# Fitting a nanobody around the serine of an acyl carrier protein

A serine flanked by an aspartate and a leucine is the landmark of this site. In acyl carrier proteins, that serine typically holds the phosphopantetheine arm that ferries growing acyl chains. Our target is the acyl carrier protein of an unclassified Ottowia, and our binder is a nanobody.

Target sequence: MTSPVAHELLRLAQRFFKIDQAAIQPDTPLNAVGDSLDMVDFLADVEAEFGIAISDADLADARSVGDLATVVERLCAEKQAKAGAKVAS

Starting nanobody: QVQLVESGGGLVQAGGSLRLSCTASGYTSGIKAMAWYRQAPGKERELVAAILVDWFTNYADSVKGRFTISRDNTKNTVSLQMDSLKPEDTAVYYCNARVKLPGRYRPYQFWGQGTQVTVSS

Computed backbone of the complex, before any changes:
């Protein structure tokens, strides 16, 4: 099963790039979804939606849509771990 | 504030090559993407090439296969290698950067002052 993060990311991409959701697969290259300048704006929307910050280092190895989903999942998990630690103290 | 300074323009014969360079200064840690645009006399400014990260580039159809964009983050420099130049490539070439500023939601655009490229037949 794909994660809830992956599903929401696909919905954001479909809406932003106006692409049929069935045309986007986990191995779809990011540069096939949109151009470099649109991707800057899309990633800003992703950051706002998930409350995360995506660095250039995070993107260096994220070639596909599935890779980006993995990056977003990791950043969300790290954020939740920090939030849990603050509540416990 | 980001400042962009272009260099490498000039006069070249058709079939020749030029390499444009653009160096960014100021708040360079916020730069997310860099691009080259061009504007010929009487025409609208058009995107020529853009780069997000090394593997994520795109080009105008008219320059594909002839131009190559590259970026050196160590020197905050973007370059445009222009090969097989045609008279139609004659234009002022502008460096552009998309920058995420602290406390802002949308990336800002910053522009250089431009460098002239003239391709003679």
């Amino acid at each position: 099963m794909t994660s809830p993060v992956a599903h929401e990311l696909l919905r954001l991409a479909q809406r932003f790039f106006k692409i049929d959701q069935a045309a986007i697969q986990p191995d779809t290259p990011l540069n096939a979804v949109g151009d470099s300048l649109d991707m800057v704006d899309f990633l800003a929307d992703v950051e706002a939606e998930f409350g995360i910050a995506i660095s250039d280092a995070d993107l260096a190895d994220a070639r596909s849509v599935g890779d980006l989903a993995t990056v977003v999942e990791r950043l969300c998990a790290e954020k939740q771990a920090k939030a849990g630690a603050k509540v416990a103290s | 504030q980001v400042q962009l300074v272009e260099s490498g323009g000039g006069l070249v014969q058709a079939g020749g090559s030029l390499r444009l360079s653009c160096t960014a200064s100021g708040y360079t840690s916020g730069i997310k993407a860099m691009a080259w645009y061009r504007q010929a006399p009487g025409k609208e400014r058009e995107l020529v090439a853009a780069i997000l990260v090394d593997w994520f580039t795109n080009y105008a159809d008219s320059v594909k296969g002839r131009f190559t964009i590259s970026r050196d983050n160590t020197k905050n420099t973007v370059s445009l290698q222009m090969d097989s130049l045609k008279p139609e490539d004659t234009a002022v070439y502008y460096c552009n950067a998309r920058v995420k500023l602290p406390g802002r939601y949308r990336p800002y655009q910053f522009w250089g002052q431009g460098t002239q490229v003239t391709v003679s037949s």

Every structure and every effect on binding described here comes from a computational prediction, not a measurement.

Each step edits the parent sequence, meaning the best design so far. Numbering runs sequentially along each chain, with no antibody scheme. Target residues, such as target Ser36, are marked as such, and all others belong to the nanobody.

## Step 1

On a budget that covers only better binders, does Asn58Gly with Lys100Arg and Arg106Leu qualify?

Result: It doesn't; predicted binding goes down sharply.

In the parent sequence, Asn58 in CDR2 rests against target Asp35 and hydrogen-bonds to target Ser36, while Lys100 in CDR3 forms a salt bridge with target Glu47. The variant cannot be placed reliably. Glycine has no side chain to make those hydrogen bonds, which is one plausible cause.

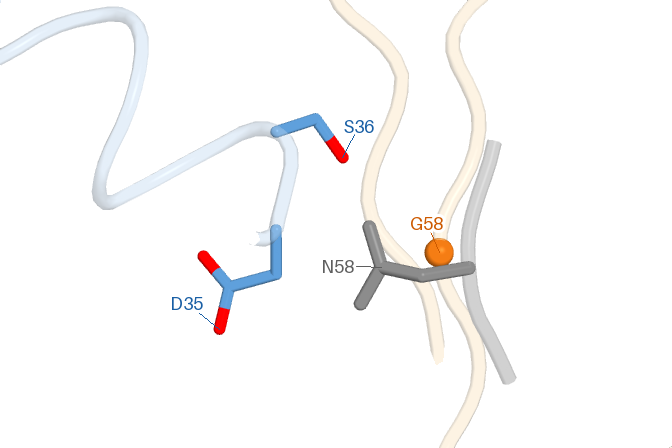
Asn58Gly beside target Asp35 and Ser36, with the old side chain in gray, the new in orange and target residues in blue. In every panel, a dashed line is a polar contact in that particular model; the text goes by what most predictions agree on, which may be fewer bonds.

## Step 2

Is binding gained or reduced with Ala50Ile, Ile51Thr and Leu52Phe?

Result: Greatly reduced, by prediction.

In CDR2, Ala50 touches target Leu37, and Leu52 lies against target Ser36 and Met39. The edits leave no dependable binding arrangement. Both positions stay hydrophobic but grow, so crowding may be the problem.

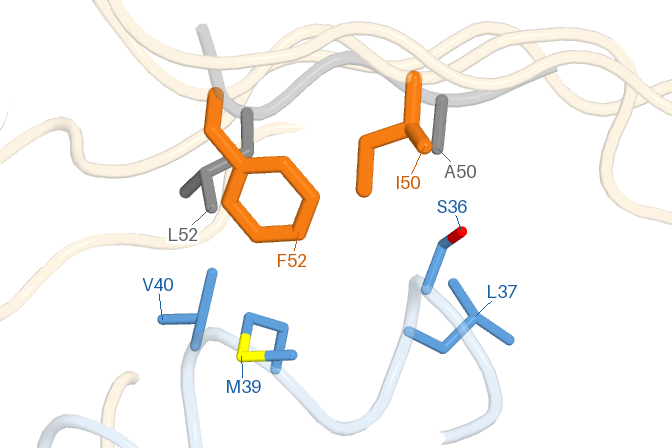
Leu52Phe and Ala50Ile near target Ser36, Leu37, Met39 and Val40.

## Step 3

Is this binder improved by Ala50Gln, Leu52Arg and Pro107Thr?

Result: It appears not; modelled binding is far worse.

Polar groups replace nonpolar side chains that meet target Leu37, Met39 and Val40, and the binder's placement becomes uncertain. Burying such groups without partners is costly, which could explain the loss.

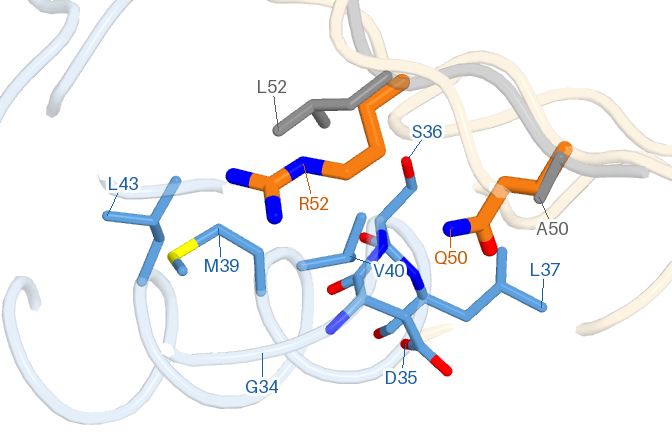
Leu52Arg and Ala50Gln laid onto the parent sequence's pose, near target Ser36, Leu37 and Met39.

## Step 4

Would the variant with Asp54Glu and Tyr105Arg be a stronger or a weaker candidate?

Result: Stronger, the prediction suggests.

Tyr105 in CDR3 only grazes target Ala44, whereas Arg105 forms a salt bridge with target Asp45 and leans on target Ala48. Position 54 has no stable contact before or after. The added charge pairing therefore seems the likelier help, even though Phe56 loses its backbone hydrogen bond to target Ser36. Both edits carry forward.

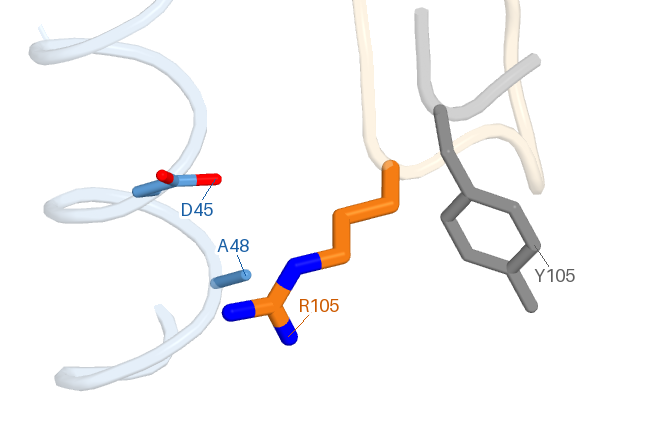
Tyr105Arg with target Asp45 and Ala48.

## Step 5

Do Arg98Leu, Lys100Arg and Arg106Glu earn a place on a shortlist of improved binders?

Result: They don't; computed binding falls steeply.

Within CDR3, Leu98 touches target Val40 where arginine touched target Leu37, and Arg100 pairs with target Glu47. However, the salt bridge from position 106 to target Asp45 disappears. Draining positive charge from a loop that faces an acidic helix probably hurts.

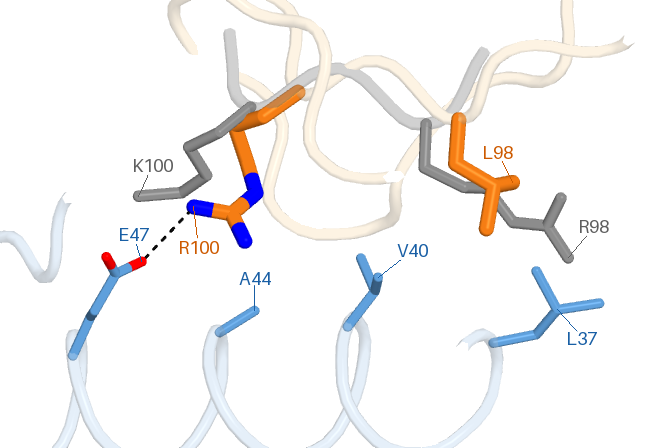
Arg98Leu and Lys100Arg with target Leu37, Val40, Ala44 and Glu47.

## Step 6

Is binding gained or reduced with Ala50Gln, Leu52Ser and Trp55Glu?

Result: Reduced, by a wide predicted margin.

Trp55 in CDR2 spreads over target Leu30, Asn31, Ala62 and Arg63. Glutamate lacks that broad ring, and the other edits also remove hydrophobic contact surface. No convincing complex emerges, perhaps because the loop becomes too polar.

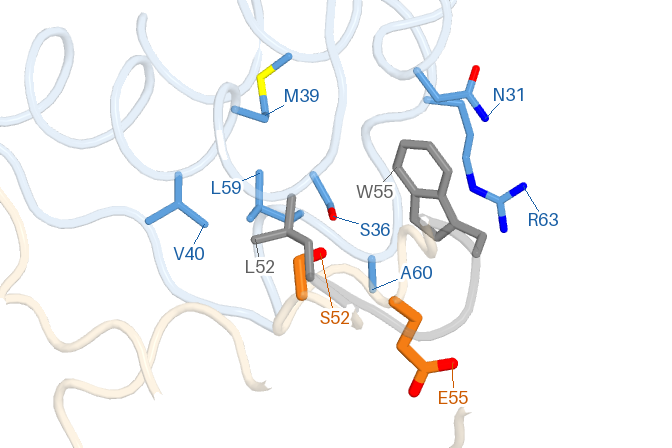
Trp55Glu and Leu52Ser laid onto the parent sequence's pose, near target Asn31, Ser36, Met39 and Arg63.

## Step 7

Is this binder improved by Ile51Leu, Val53Ile and Asn58Ser?

Result: It appears not; expected binding is about the same.

Ser58 keeps the hydrogen bonds to target Ser36 but gives up target Asp35, while Ile53 settles against target Asp56 and Leu59. A small polar side chain seems adequate at 58, though gains and losses may cancel. The parent sequence stays.

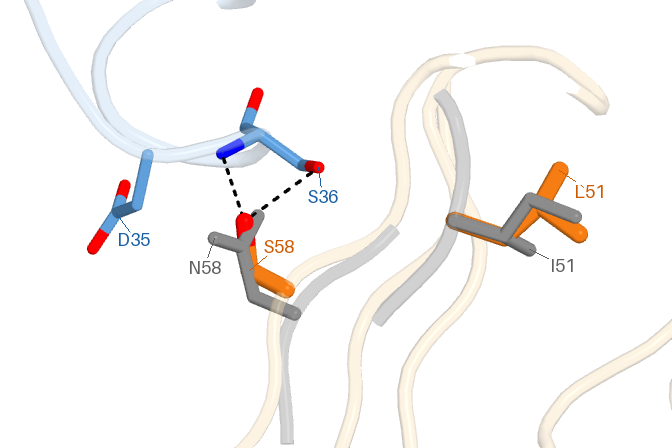
Asn58Ser and Ile51Leu beside target Asp35 and Ser36.

## Step 8

Would Ile51Phe, Leu52Thr and Val53Tyr make a stronger or a weaker candidate?

Result: Much weaker, as modelled.

Thr52 hydrogen-bonds to target Ser36 but lacks leucine's contact with target Met39. Tyr53 reaches target Val40, Leu43 and Leu59, yet Glu54 ends up close to the like-charged target Asp56. Lost packing and repulsion may outweigh the new contacts.

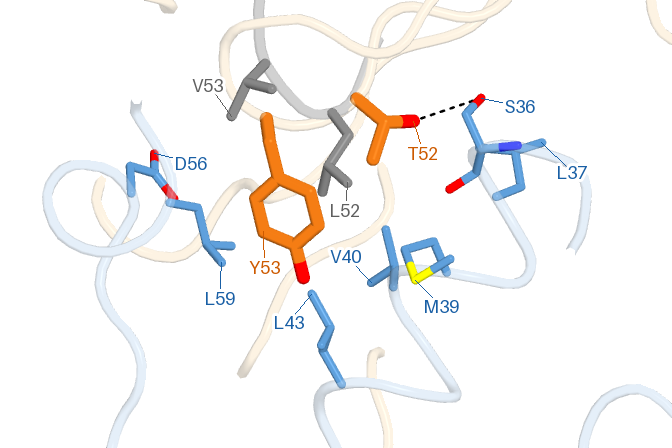
Leu52Thr and Val53Tyr among target Ser36, Met39, Val40, Leu43 and Leu59.

## Step 9

If only improvements get funded, does Lys32Ser with Phe56Tyr and Arg98Trp qualify?

Result: It doesn't; predicted binding drops a long way.

Tyr56 adds hydrogen bonds to the backbone of target Leu30 and Gly34, and Trp98 covers target Leu37, Val40 and Asp41. Meanwhile, position 32 in CDR1 loses its hydrogen bond to target Ile54, and Arg105 loses its salt bridge to target Asp45. These mixed changes do not readily explain so large a drop.

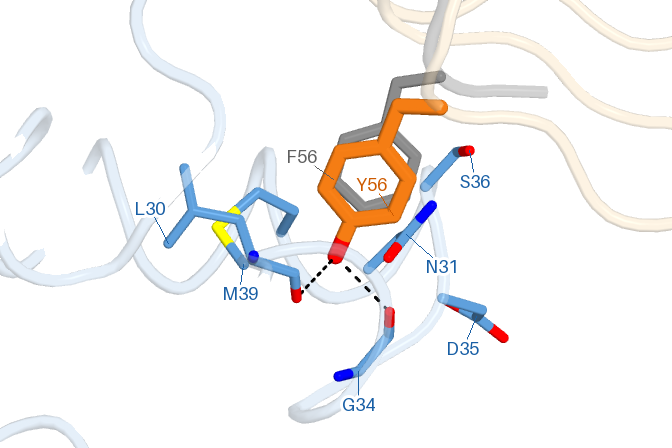
Phe56Tyr with target Leu30, Asn31, Gly34, Asp35, Ser36 and Met39.

## Step 10

Is binding gained or reduced with Lys32Asn, Thr57Ala and Arg98Lys?

Result: Gained, according to the prediction.

Lys98 retains target Leu37, adds target Val40 and forms a salt bridge with target Asp41. Its hydrocarbon stem and charged tip seem to suit a greasy patch with an acidic edge. Asn32 and Ala57 make only faint contact, but Ile31 now meets target Val40, Leu43 and Glu47, so CDR1 may contribute too. All three edits join the parent sequence.

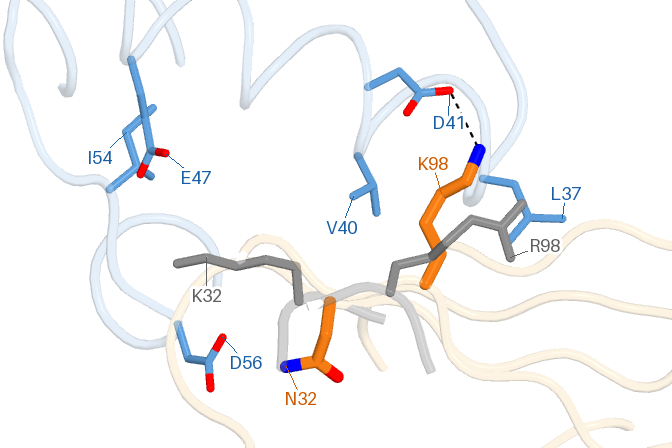
Arg98Lys and Lys32Asn with target Leu37, Val40, Asp41 and Asp56.

## Step 11

Is this binder improved by Ile51Pro, Phe56Ile and Asn58Trp?

Result: It appears not; computed binding worsens severely.

In the parent sequence, Phe56 and Asn58 both grip target Asp35 and Ser36. The variant has no trustworthy placement. Losing the phenyl ring, swapping a small amide for a bulky indole and constraining the backbone with proline could each contribute.

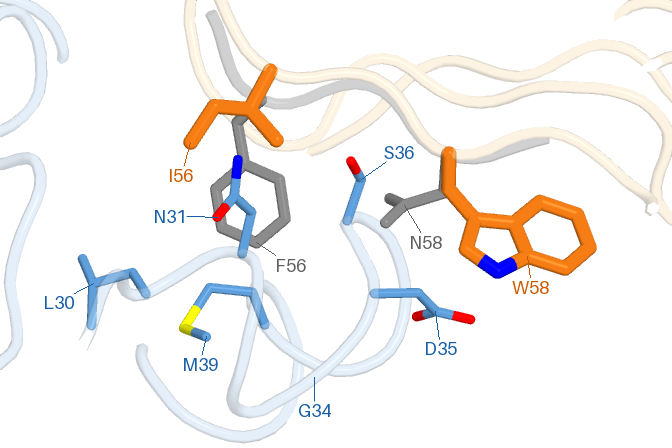
Phe56Ile and Asn58Trp laid onto the parent sequence's pose, near target Leu30, Asp35, Ser36 and Met39.

## Step 12

Would the variant with Gly30Ser, Ile51Ser and Tyr108Glu be a stronger or a weaker candidate?

Result: Stronger, it seems from the modelling.

Position 30 in CDR1 still just brushes target Asp56, position 51 does the same with target Ser36, and position 108 in CDR3 still has no lasting contact. Trp55 and Phe56 even shed some packing, so the contacts don't explain the gain. All three edits are kept.

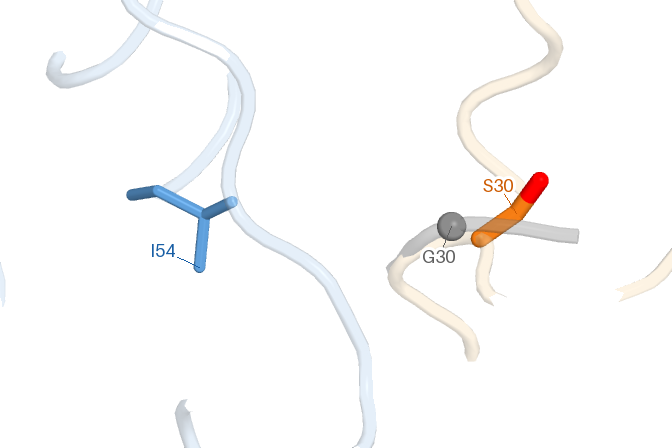
Gly30Ser near target Ile54.

## Step 13

With room only for better binders, do Ser30Leu, Asn32Asp and Leu52Asn make the cut?

Result: They don't; expected binding is far lower.

Leu30 gains a backbone hydrogen bond with target Asp56. But Asn52 lets go of target Met39, and Trp55 loses its hydrogen bond to the backbone of target Ala60. As in step 8, a polar residue at 52 seems a poor substitute for hydrophobic contact.

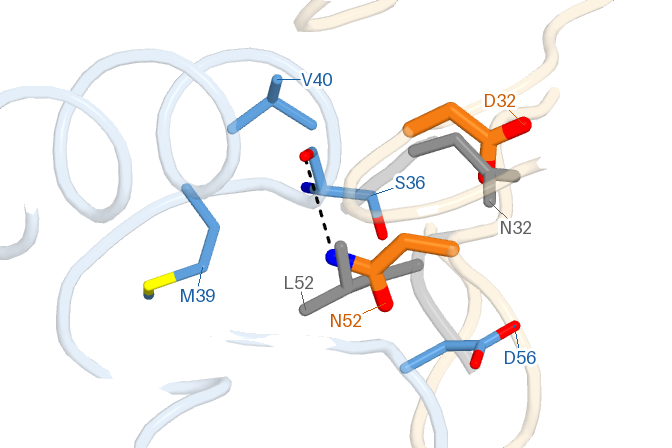
Leu52Asn and Asn32Asp with target Ser36, Met39, Val40 and Asp56.

## Step 14

Is binding gained or reduced with Ala50Leu, Phe56Tyr and Pro107Trp?

Result: Heavily reduced, in the prediction.

Each edit enlarges a residue already in contact, including Pro107, which sits against target Val40, Asp41 and Ala44. The variant finds no clear position on the target, possibly because the interface has no room for the extra bulk.

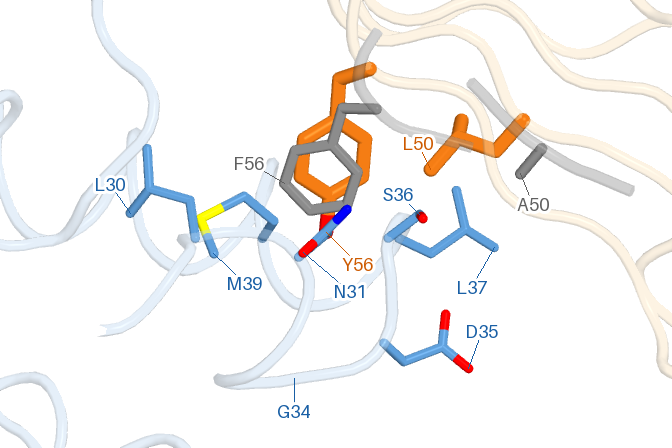
Phe56Tyr and Ala50Leu near target Leu30, Ser36, Leu37 and Met39.

## Step 15

Is this binder improved by Ala33Asp, Val53Ile and Lys98Arg?

Result: It appears not; modelled binding is much worse.

Ala33 in CDR1 nestles against target Ser36 and Leu37, whereas Asp33 meets the nonpolar target Val40. Leu52 and Phe56 lose their backbone hydrogen bonds to target Ser36. Arg98 keeps the salt bridge to target Asp41 and Val53Ile is tolerated in step 7, so the aspartate is the leading suspect.

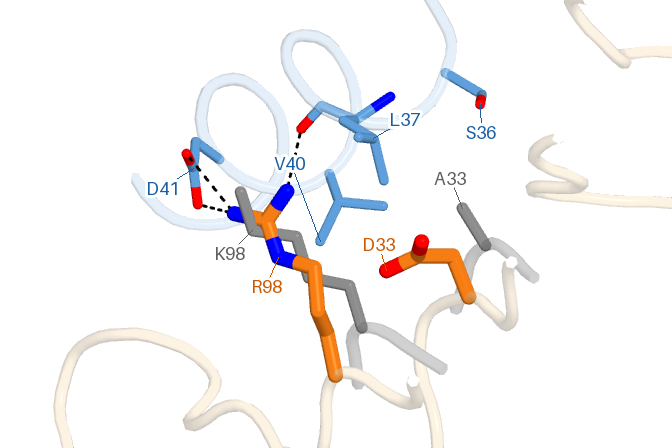
Lys98Arg and Ala33Asp with target Ser36, Leu37, Val40 and Asp41.

## Step 16

Would Asn32His and Phe56Arg give a stronger or a weaker candidate?

Result: Far weaker, by computation.

Phe56 contacts target Leu30, Asn31, Asp35, Ser36 and Met39, but Arg56 holds only target Asn31. Position 32 stays marginal, so the missing ring probably matters most. Positive charge does not appear to help everywhere on this acidic target.

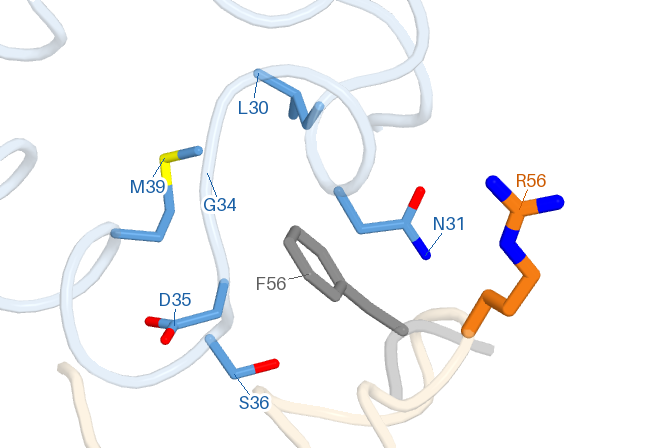
Phe56Arg with target Leu30, Asn31, Asp35, Ser36 and Met39.

## Step 17

Does Leu52Thr with Asn58Ala and Asn96Val qualify for a budget reserved for gains?

Result: It doesn't; predicted binding plunges.

Thr52 again misses target Met39, Ala58 cannot supply asparagine's hydrogen bonds to target Ser36, and Val96 in CDR3 makes no consistent contact. Ala50 and framework Leu47 also come away from target Leu37, suggesting that the center of the interface loosens.

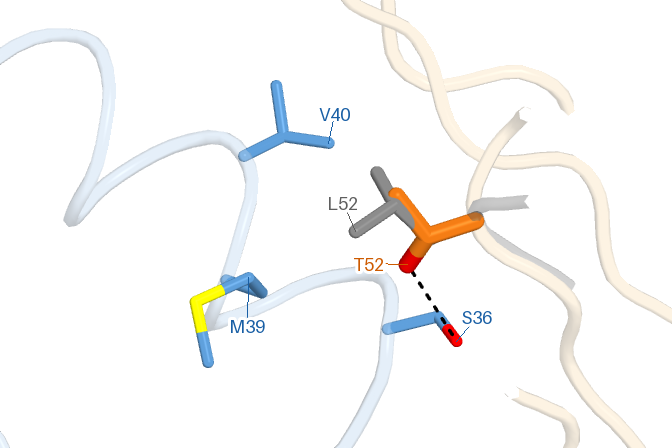
Leu52Thr beside target Ser36, Met39 and Val40.

## Step 18

Is binding gained or reduced with Ile31Thr, Leu52Ile and Lys98Arg?

Result: Reduced, the prediction says.

Ile52 preserves leucine's contacts and adds target Val40. Thr31 hydrogen-bonds to the backbone of target Ile54 but leaves target Val40 and Glu47. Arg98 keeps its salt bridge while losing target Leu37 and Val40. Thinner hydrophobic coverage is a plausible cause, and the parent sequence stands.

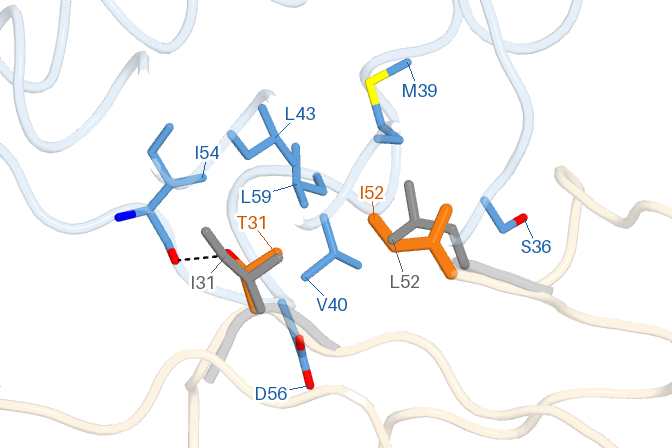
Ile31Thr and Leu52Ile with target Ser36, Met39, Val40, Leu43 and Ile54.

## What this target wants

The best design is the one from step 12, which is predicted to bind far better than the start. It carries Gly30Ser, Lys32Asn, Ile51Ser, Asp54Glu, Thr57Ala, Arg98Lys, Tyr105Arg and Tyr108Glu.

Final nanobody: QVQLVESGGGLVQAGGSLRLSCTASGYTSSINAMAWYRQAPGKERELVAASLVEWFANYADSVKGRFTISRDNTKNTVSLQMDSLKPEDTAVYYCNAKVKLPGRRRPEQFWGQGTQVTVSS

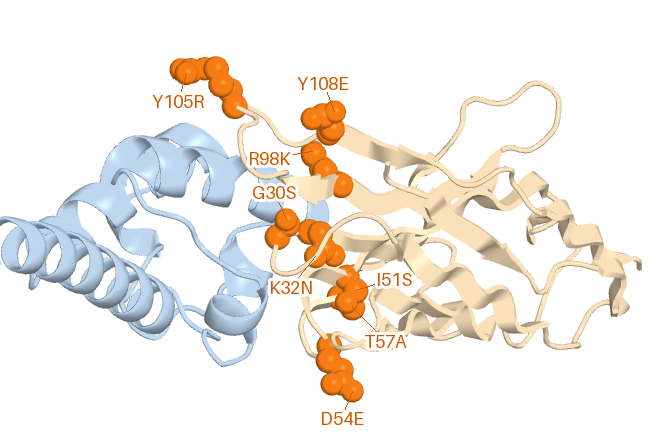
The final complex, with the target in pale blue, the binder in pale orange and side chains that differ from the start as orange spheres.

Because the edits come in groups, preferences at single positions are inferences. Around target Ser36 and Met39, the predictions favor an aliphatic residue at 52, phenylalanine at 56 and a small hydrogen-bonding side chain at 58, with Trp55 covering target Ala62 and Arg63. Around target Leu37, they favor small alanines at 33 and 50, alongside the binder's Ala35, Tyr37 and Leu47.

Farther along that target helix, they favor hydrophobic Ile31, compact Pro107 and a positively charged CDR3, with Lys98 at target Asp41, Lys100 at target Glu47 and arginine at 105.

The predictions argue against bulk at 50, polar residues at 52, an acid at 33, replacing the rings at 55 and 56, and removing the positive charges that face the target's acids.